Nanobody mutants against Avd

The target is the bacterial diversity-generating retroelement protein Avd: MVELSRMEVRADDVIQYGYIAVKQFPKSEKFVLATRITDTMWELAALISSAIDAQYNSDKIKLMKEADRELRKLRIMVRNSMKLGFLPFKKYEHWSKLNDELGRMIGAWMRQISNRKG

The starting nanobody, numbered sequentially along its chain: QVQLVESGGGLVRPGGSLRLSCAASGSIDIIKYMGWYRQAPGKQRELVARIYSSGYTLYADSVKGRFTISRDNAKNAVYLQMNSLKPEDTAVYYCNAKLFFSRGEGYWGQGTQVTVSS

Predicted starting complex, target first:
């Protein structure tokens, strides 16, 4: 079973680490890629929080699918930050582990909601 | 830090309409949701409507279909359109904003009086 408070904590962990990671980006990228990444992380957190509070299971699933799409976008940007040389491999590895754990929690929660026939 | 200023209250006949406005200043992008609560004399403060950063909206059962919450990101403002007003909607209406990562009730406006009377 997925604990909703733990999913929000994982989203917070992704954001907190993301801010540490983008601090290392070249100055020119702080207004381009870093901004795109931080916007995506905040949208991800917003979707998760509203899905938790949503009134109907159909809304919960819809919002969580949107969160999963934002997480896929984040993964692409994080991987390419490393490939472009903006992010050391160790930081890329840690950030990816946080993102992957959150992704597993989103998937597990959607399955849990679907199985409740609610 | 967020400061909230409400406007738009007043006296209206049953069946009438009012539009409440709440202007926010500060870091609205880290706000988890904004909403409206109301408190009638001798009653507990109750939730009326919320709008989340994701755009998801939720309403108390007593106002569904009559009230609409909306947000204007360019003006950092939220609105409550109140249609088909009834005497039981008479209350002080409070704007509320809740931040990510906070445990408290967030920020509150001073309140605006709505009176529905013949």
């Amino acid at each position: 079973m997925v604990e909703l408070s733990r999913m929000e904590v994982r989203a917070d962990d992704v954001i907190q680490y993301g801010y540490i990671a983008v601090k290392q980006f070249p100055k020119s990228e702080k207004f381009v890629l870093a901004t795109r990444i931080t916007d995506t992380m905040w949208e991800l957190a917003a979707l998760i929080s509203s899905a938790i509070d949503a009134q109907y299971n159909s809304d919960k699933i819809k919002l969580m699918k949107e969160a999963d799409r934002e997480l896929r976008k984040l993964r692409i940007m994080v991987r390419n930050s490393m490939k472009l040389g903006f992010l050391p491999f160790k930081k890329y590895e840690h950030w990816s582990k946080l993102n992957d754990e959150l992704g597993r929690m989103i998937g597990a929660w959607m399955r849990q909601i679907s199985n409740r026939k609610g | 830090q967020v400061q909230l200023v409400e406007s738009g209250g007043g006296l209206v006949r049953p069946g009438g309409s009012l539009r409440l406005s709440c202007a926010a200043s500060g870091s609205i992008d880290i706000i988890k949701y904004m909403g409206w609560y109301r408190q009638a004399p001798g009653k507990q403060r109750e939730l009326v409507a919320r709008i989340y950063s994701s755009g998801y909206t939720l309403y108390a059962d007593s106002v569904k279909g009559r009230f609409t919450i909306s947000r204007d990101n360019a003006k950092n403002a939220v609105y409550l359109q109140m249609n088909s007003l009834k005497p039981e909607d008479t209350a002080v209406y409070y704007c509320n904003a809740k931040l990510f990562f906070s445990r408290g009730e967030g920020y509150w406006g001073q309140g605006t009086q709505v009176t529905v009377s013949s």

All structures and effects described here come from computational prediction, and none has been confirmed by experiment.

The first mutant combines Y52F and Y56F in CDR2 with F101Y in CDR3. In the parent, Y52 packs against target S50 and D53 and hydrogen bonds to D53. Y56 lies against target S50, A54, D59 and L63 and hydrogen bonds to the Q55 backbone, while F101 touches target D12, I15 and W42. The mutant is predicted to be a far worse binder than the parent and is dropped. It has no reliable pose. Losing two hydrogen-bonding hydroxyls may be responsible, but so may adding one at position 101.

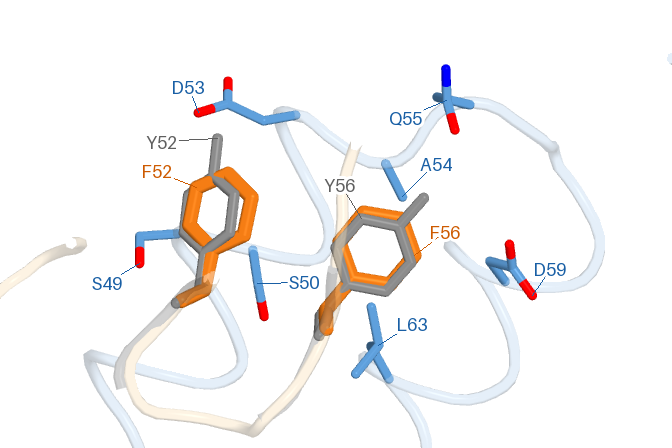
Y52F and Y56F laid onto the parent's pose near target S50, D53 and Q55, with old side chains gray, new ones orange and target residues blue. Throughout, dashed lines are the polar contacts of just the one model drawn; some don't hold up in repeat predictions, and the text doesn't count them.

The next mutant carries D29S, Y56R and L58S. D29 in CDR1 has no consistent target contact, Y56 occupies its site by target L63, and L58 in CDR2 rests on target Q55. With these mutations, engagement is expected to be impaired, so the parent stays. The pose shifts: R56 forms salt bridges with target E43 and E66 and touches A46 and L47, while neither serine makes a steady contact. Binder K32 gains a salt bridge to target D12, but Y52 slides from target S50 and D53 to A46 and S49. The new charge pairs apparently fail to repay the lost packing.

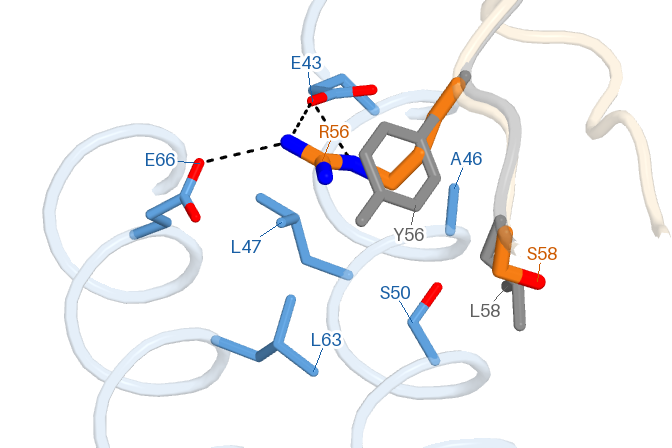
Y56R and L58S with the parent laid onto the new pose, near target E43, A46, L47 and E66.

Y56L alone replaces the tyrosine that contacts target S50, A54, Q55, D59 and L63. Predicted binding is far weaker than the parent's, and the mutation is not kept. The binder cannot be placed with confidence. Leucine is hydrophobic but shorter and has no hydroxyl, which suggests that this site needs the ring's reach, its polar tip or both.

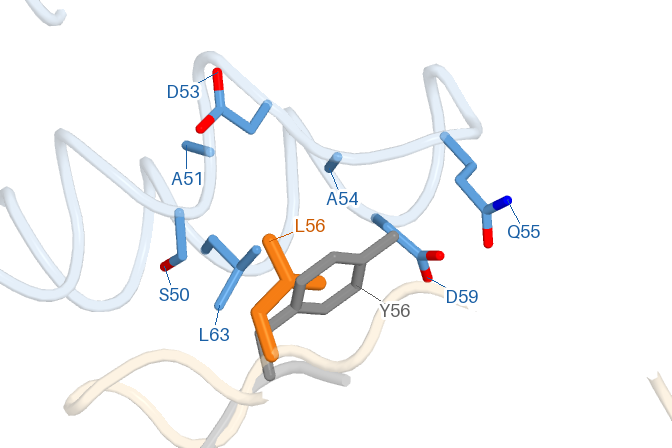
Y56L laid onto the parent's pose near target S50, A54, Q55, D59 and L63.

Y59R changes a CDR2 residue whose only contact is a hydrogen bond from its backbone to target Q55. Bearing this mutation, the binder is predicted to bind with about the same strength, and the parent is retained. R59 makes the same bond, probably because a main-chain contact depends little on the side chain.

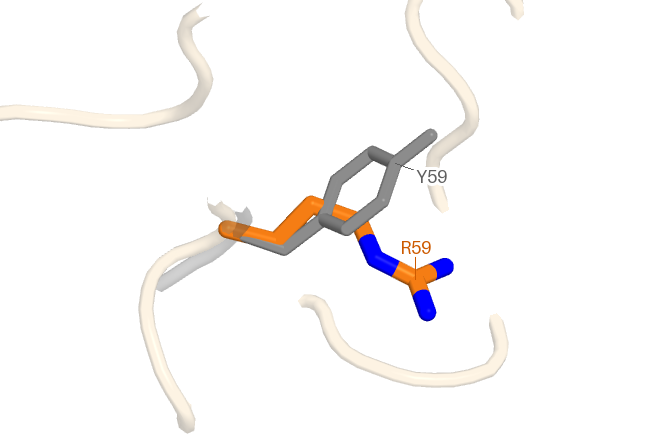
Y59R in the binder, with no target residue close enough to be drawn.

Y52H puts a smaller ring in place of the tyrosine that touches target S50 and hydrogen bonds to D53. This mutant is a better predicted binder and becomes the parent. H52 keeps both the packing and the hydrogen bond, and binder L58 now reaches target D53 too. Histidine may supply a donor for the aspartate while letting CDR2 sit more snugly against the helix.

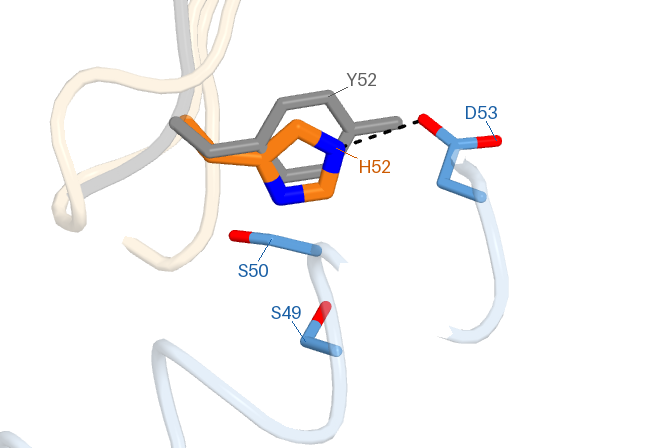
Y52H beside target S49, S50 and D53.

Y56R is now made on its own. In this parent, binder Y56 packs against target S50, A54, D59 and L63 and hydrogen bonds to both D59 and the Q55 backbone. Engagement will likely be severely impaired, and the tyrosine stays. No trustworthy pose emerges. Arginine could in principle pair with target D59, but as with leucine, the result suggests that a flat ring with a hydroxyl is hard to replace here.

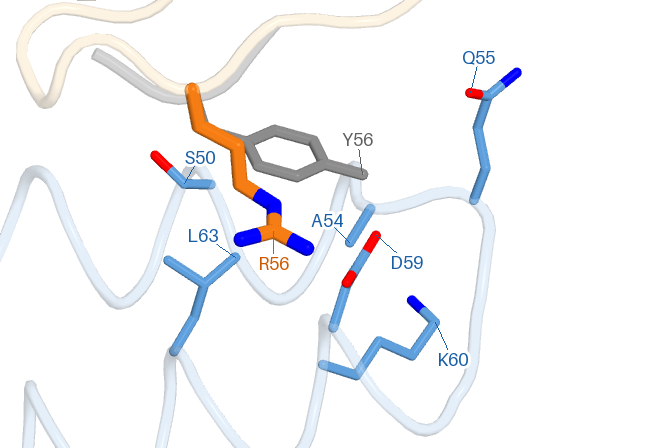
Y56R laid onto the parent's pose near target S50, Q55, D59 and L63.

S53L and S54N change adjacent CDR2 residues. S53 only grazes target A46, while S54 touches target A46 and L47 and hydrogen bonds to S50. Computed binding is stronger than the parent's, and both mutations are carried forward. L53 packs against target A46, and N54 keeps the A46 contact and the S50 bond, though not the L47 contact. Binder H52 gains a hydrogen bond to target S49, and F100 loses touch with A46. Covering the alanine's methyl group with leucine is a plausible source of the gain, but the two mutations are not separated.

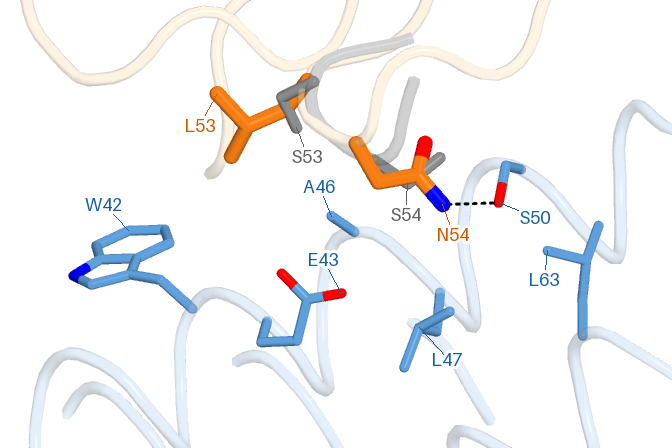
S53L and S54N near target W42, A46, L47 and S50.

R50K alters the CDR2 arginine that forms a salt bridge with target D53. The binder is predicted to hold the target with essentially unchanged strength, so R50 remains. Lysine preserves the salt bridge, suggesting that either positive side chain serves. A hydrogen bond from binder framework K64 to target Y56 disappears at no evident cost.

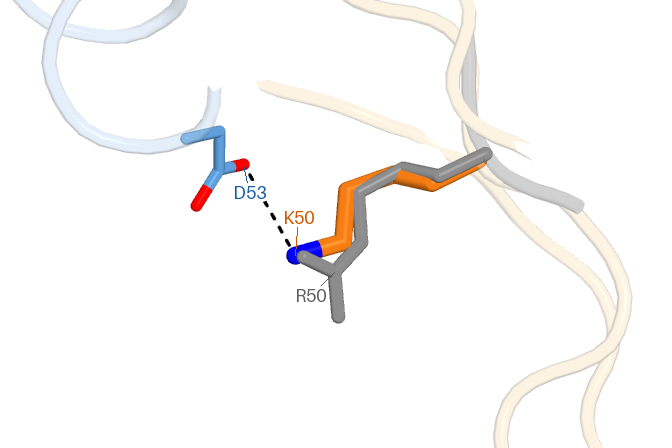
R50K beside target D53.

L53N is paired with F100I. L53 covers target A46, and F100 in CDR3 lies against target W42 and A45. The mutant is predicted to be a much worse binder and is set aside. Its placement on the target is uncertain. One mutation makes a hydrophobic contact polar and the other swaps a flat ring for a branched chain, so either could spoil the fit.

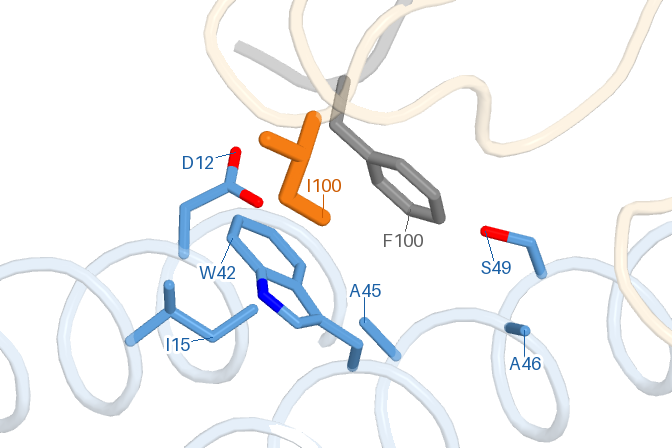
F100I near target W42, A45, A46 and S49.

H52Y and F100E come next. H52 packs along target S49, S50 and D53 and hydrogen bonds to S49 and D53, while F100 contacts target W42 and A45. Engagement is expected to be badly impaired, and neither mutation is kept. There is no dependable pose. Tyrosine at 52 supported a pose in the starting design, so suspicion falls more on the glutamate, which would bring a charge into a nonpolar patch.

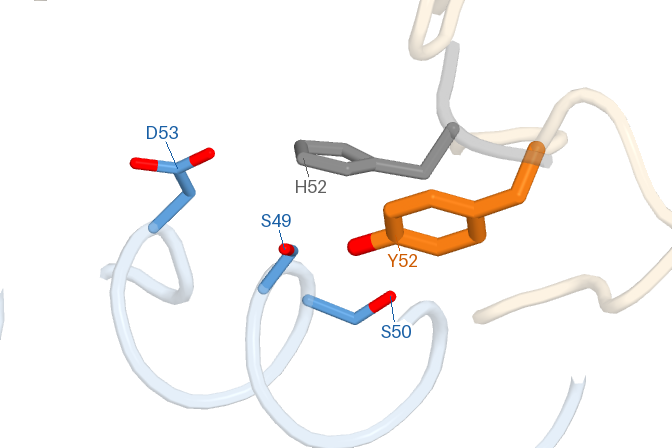
H52Y beside target S49, S50 and D53.

N54S is combined with F100M. N54 touches target A46 and hydrogen bonds to S50, and F100 sits on target W42 and A45. Modelled binding is far weaker than the parent's, which stays in place. The mutant settles into no convincing pose. Serine made the S50 bond in earlier designs, so flexible methionine may be a poor stand-in for the ring, although serine next to L53 could also be at fault.

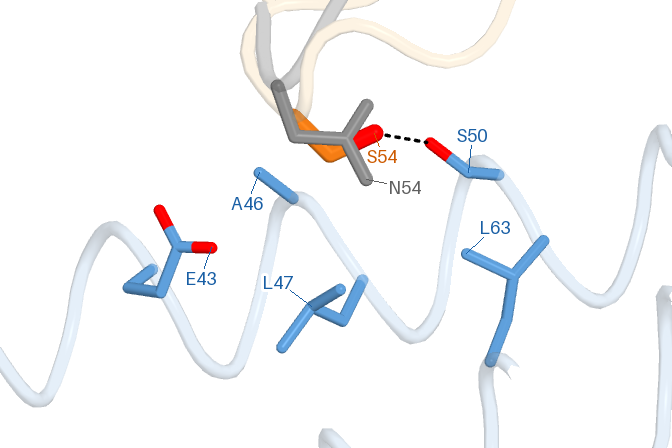
N54S near target A46, L47 and S50.

Another mutant carries L53G, L58Y and F100Y. In the parent, L53 touches target A46, L58 touches target D53, and F100 touches target W42 and A45. With these mutations the binder is predicted to bind far less strongly, and the set is rejected. G53 makes no steady contact, and Y58 rests on target Q55 instead of D53. Y100 keeps the ring's packing and adds a hydrogen bond to the target A46 backbone. The loss therefore seems more likely to arise in CDR2, where two leucine contacts vanish and glycine may loosen the loop.

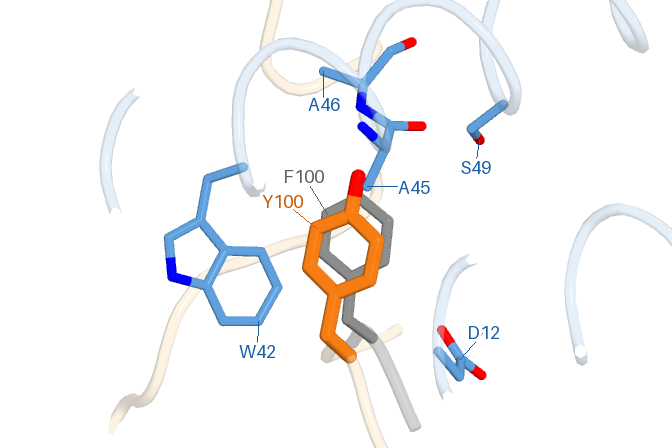
F100Y near target W42, A45, A46 and S49.

H52R and Y59I replace the histidine bonded to target S49 and D53 and the tyrosine whose backbone bonds to target Q55. The mutant is a far worse predicted binder, so the parent is unchanged. No pose can be assigned with confidence. Position 59 tolerated arginine earlier, which points toward R52 being too long for the histidine's site, though an effect of the branched isoleucine is not excluded.

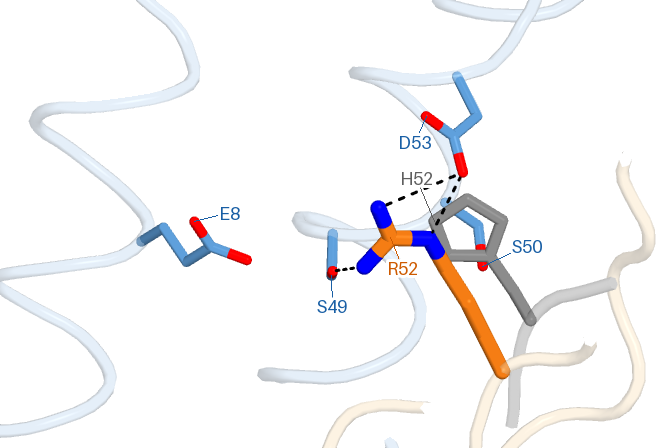
H52R near target E8, S49, S50 and D53.

Y59Q alone changes the residue with the backbone hydrogen bond to target Q55. Engagement will likely be preserved, and the parent keeps Y59. Q59 only brushes target Q55, so even that bond seems to contribute little.

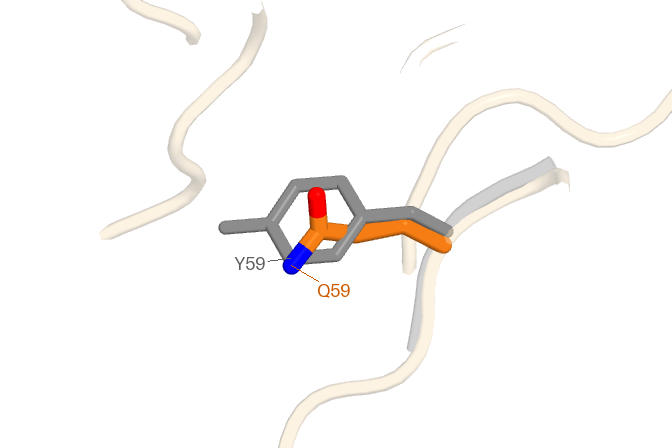
Y59Q in the binder, with no target residue near enough to be shown.

D29F, L58I and F100Y are made together. D29 has no consistent target contact, L58 lies against target D53, and F100 packs against target W42 and A45. Predicted binding is stronger than the parent's, and all three are carried forward. F29 packs against target Y19 and W42, and I58 keeps the D53 contact. Y100 retains the ring's packing and hydrogen bonds to target S49 and the backbone of A45 and A46, while binder H52 gives up its S49 bond. The added aromatic contact and the anchored hydroxyl could both help. Since F100Y also appeared in a much weaker mutant, it cannot be credited alone.

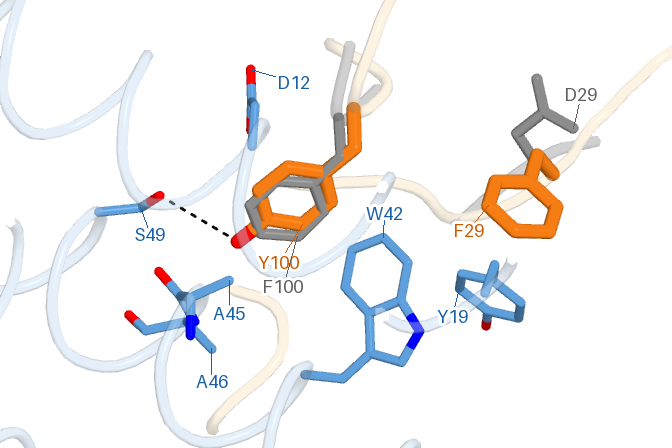
D29F and F100Y near target Y19, W42, A45, A46 and S49.

L53F enlarges the side chain covering target A46. The binder is predicted to bind less strongly with it, and leucine stays. F53 still touches target A46, but binder Y100 loses its hydrogen bonds to target S49 and the A45 backbone. The larger ring may nudge Y100 out of position without gaining anything itself.

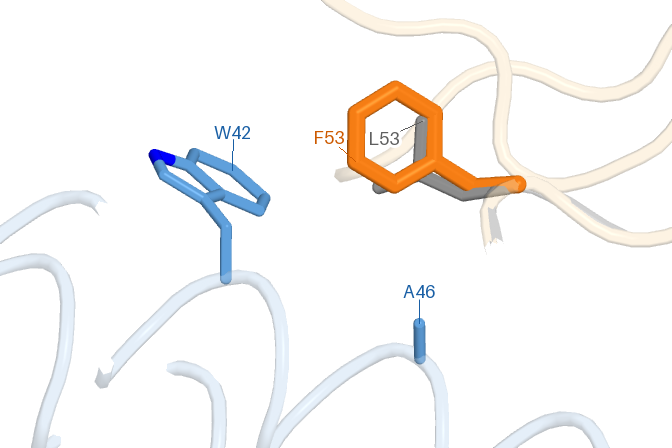
L53F beside target W42 and A46.

The best design carries D29F, Y52H, S53L, S54N, L58I and F100Y. It has a confidently modelled interface and is predicted to bind far better than the starting nanobody.

Its sequence is: QVQLVESGGGLVRPGGSLRLSCAASGSIFIIKYMGWYRQAPGKQRELVARIHLNGYTIYADSVKGRFTISRDNAKNAVYLQMNSLKPEDTAVYYCNAKLYFSRGEGYWGQGTQVTVSS

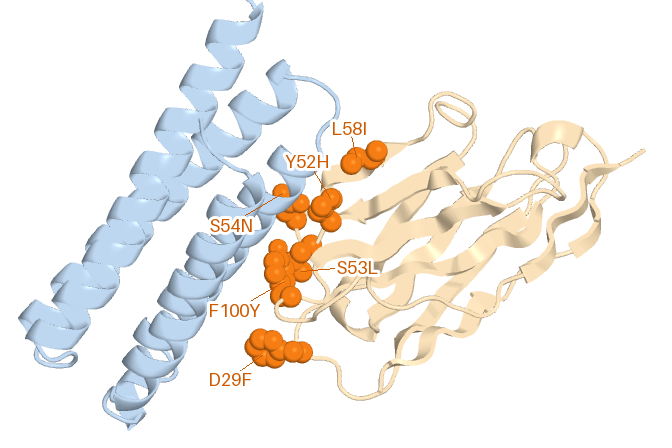
The whole final complex, with the target pale blue, the binder pale orange and side chains that differ from the start as orange spheres.

The predictions favor a binder that surrounds target W42 with hydrophobic side chains, here F29, I30, Y100 and F101. F29 extends this cluster to target Y19, and F101 to target D12, I15 and Q16. Position 100 appears to need an aromatic ring, with tyrosine also able to bond to the helix around target A45 to S49.

In CDR2, the favored residues are a compact hydrogen-bonding histidine at 52, leucine at 53 over target A46, a small polar residue at 54 for target S50, and tyrosine at 56 against target A54, D59 and L63. Target D53 is met by H52, an aliphatic residue at 58 and a positive charge at 50, while binder K32 pairs with target E8. Position 59 accepts arginine or glutamine with little predicted change.

The predictions argue against leucine or arginine at 56 and phenylalanine at 53, each tested alone. Nonaromatic residues at 100, phenylalanine at 56, arginine at 52, and glycine or asparagine at 53 also look best avoided, although they appear only alongside other mutations.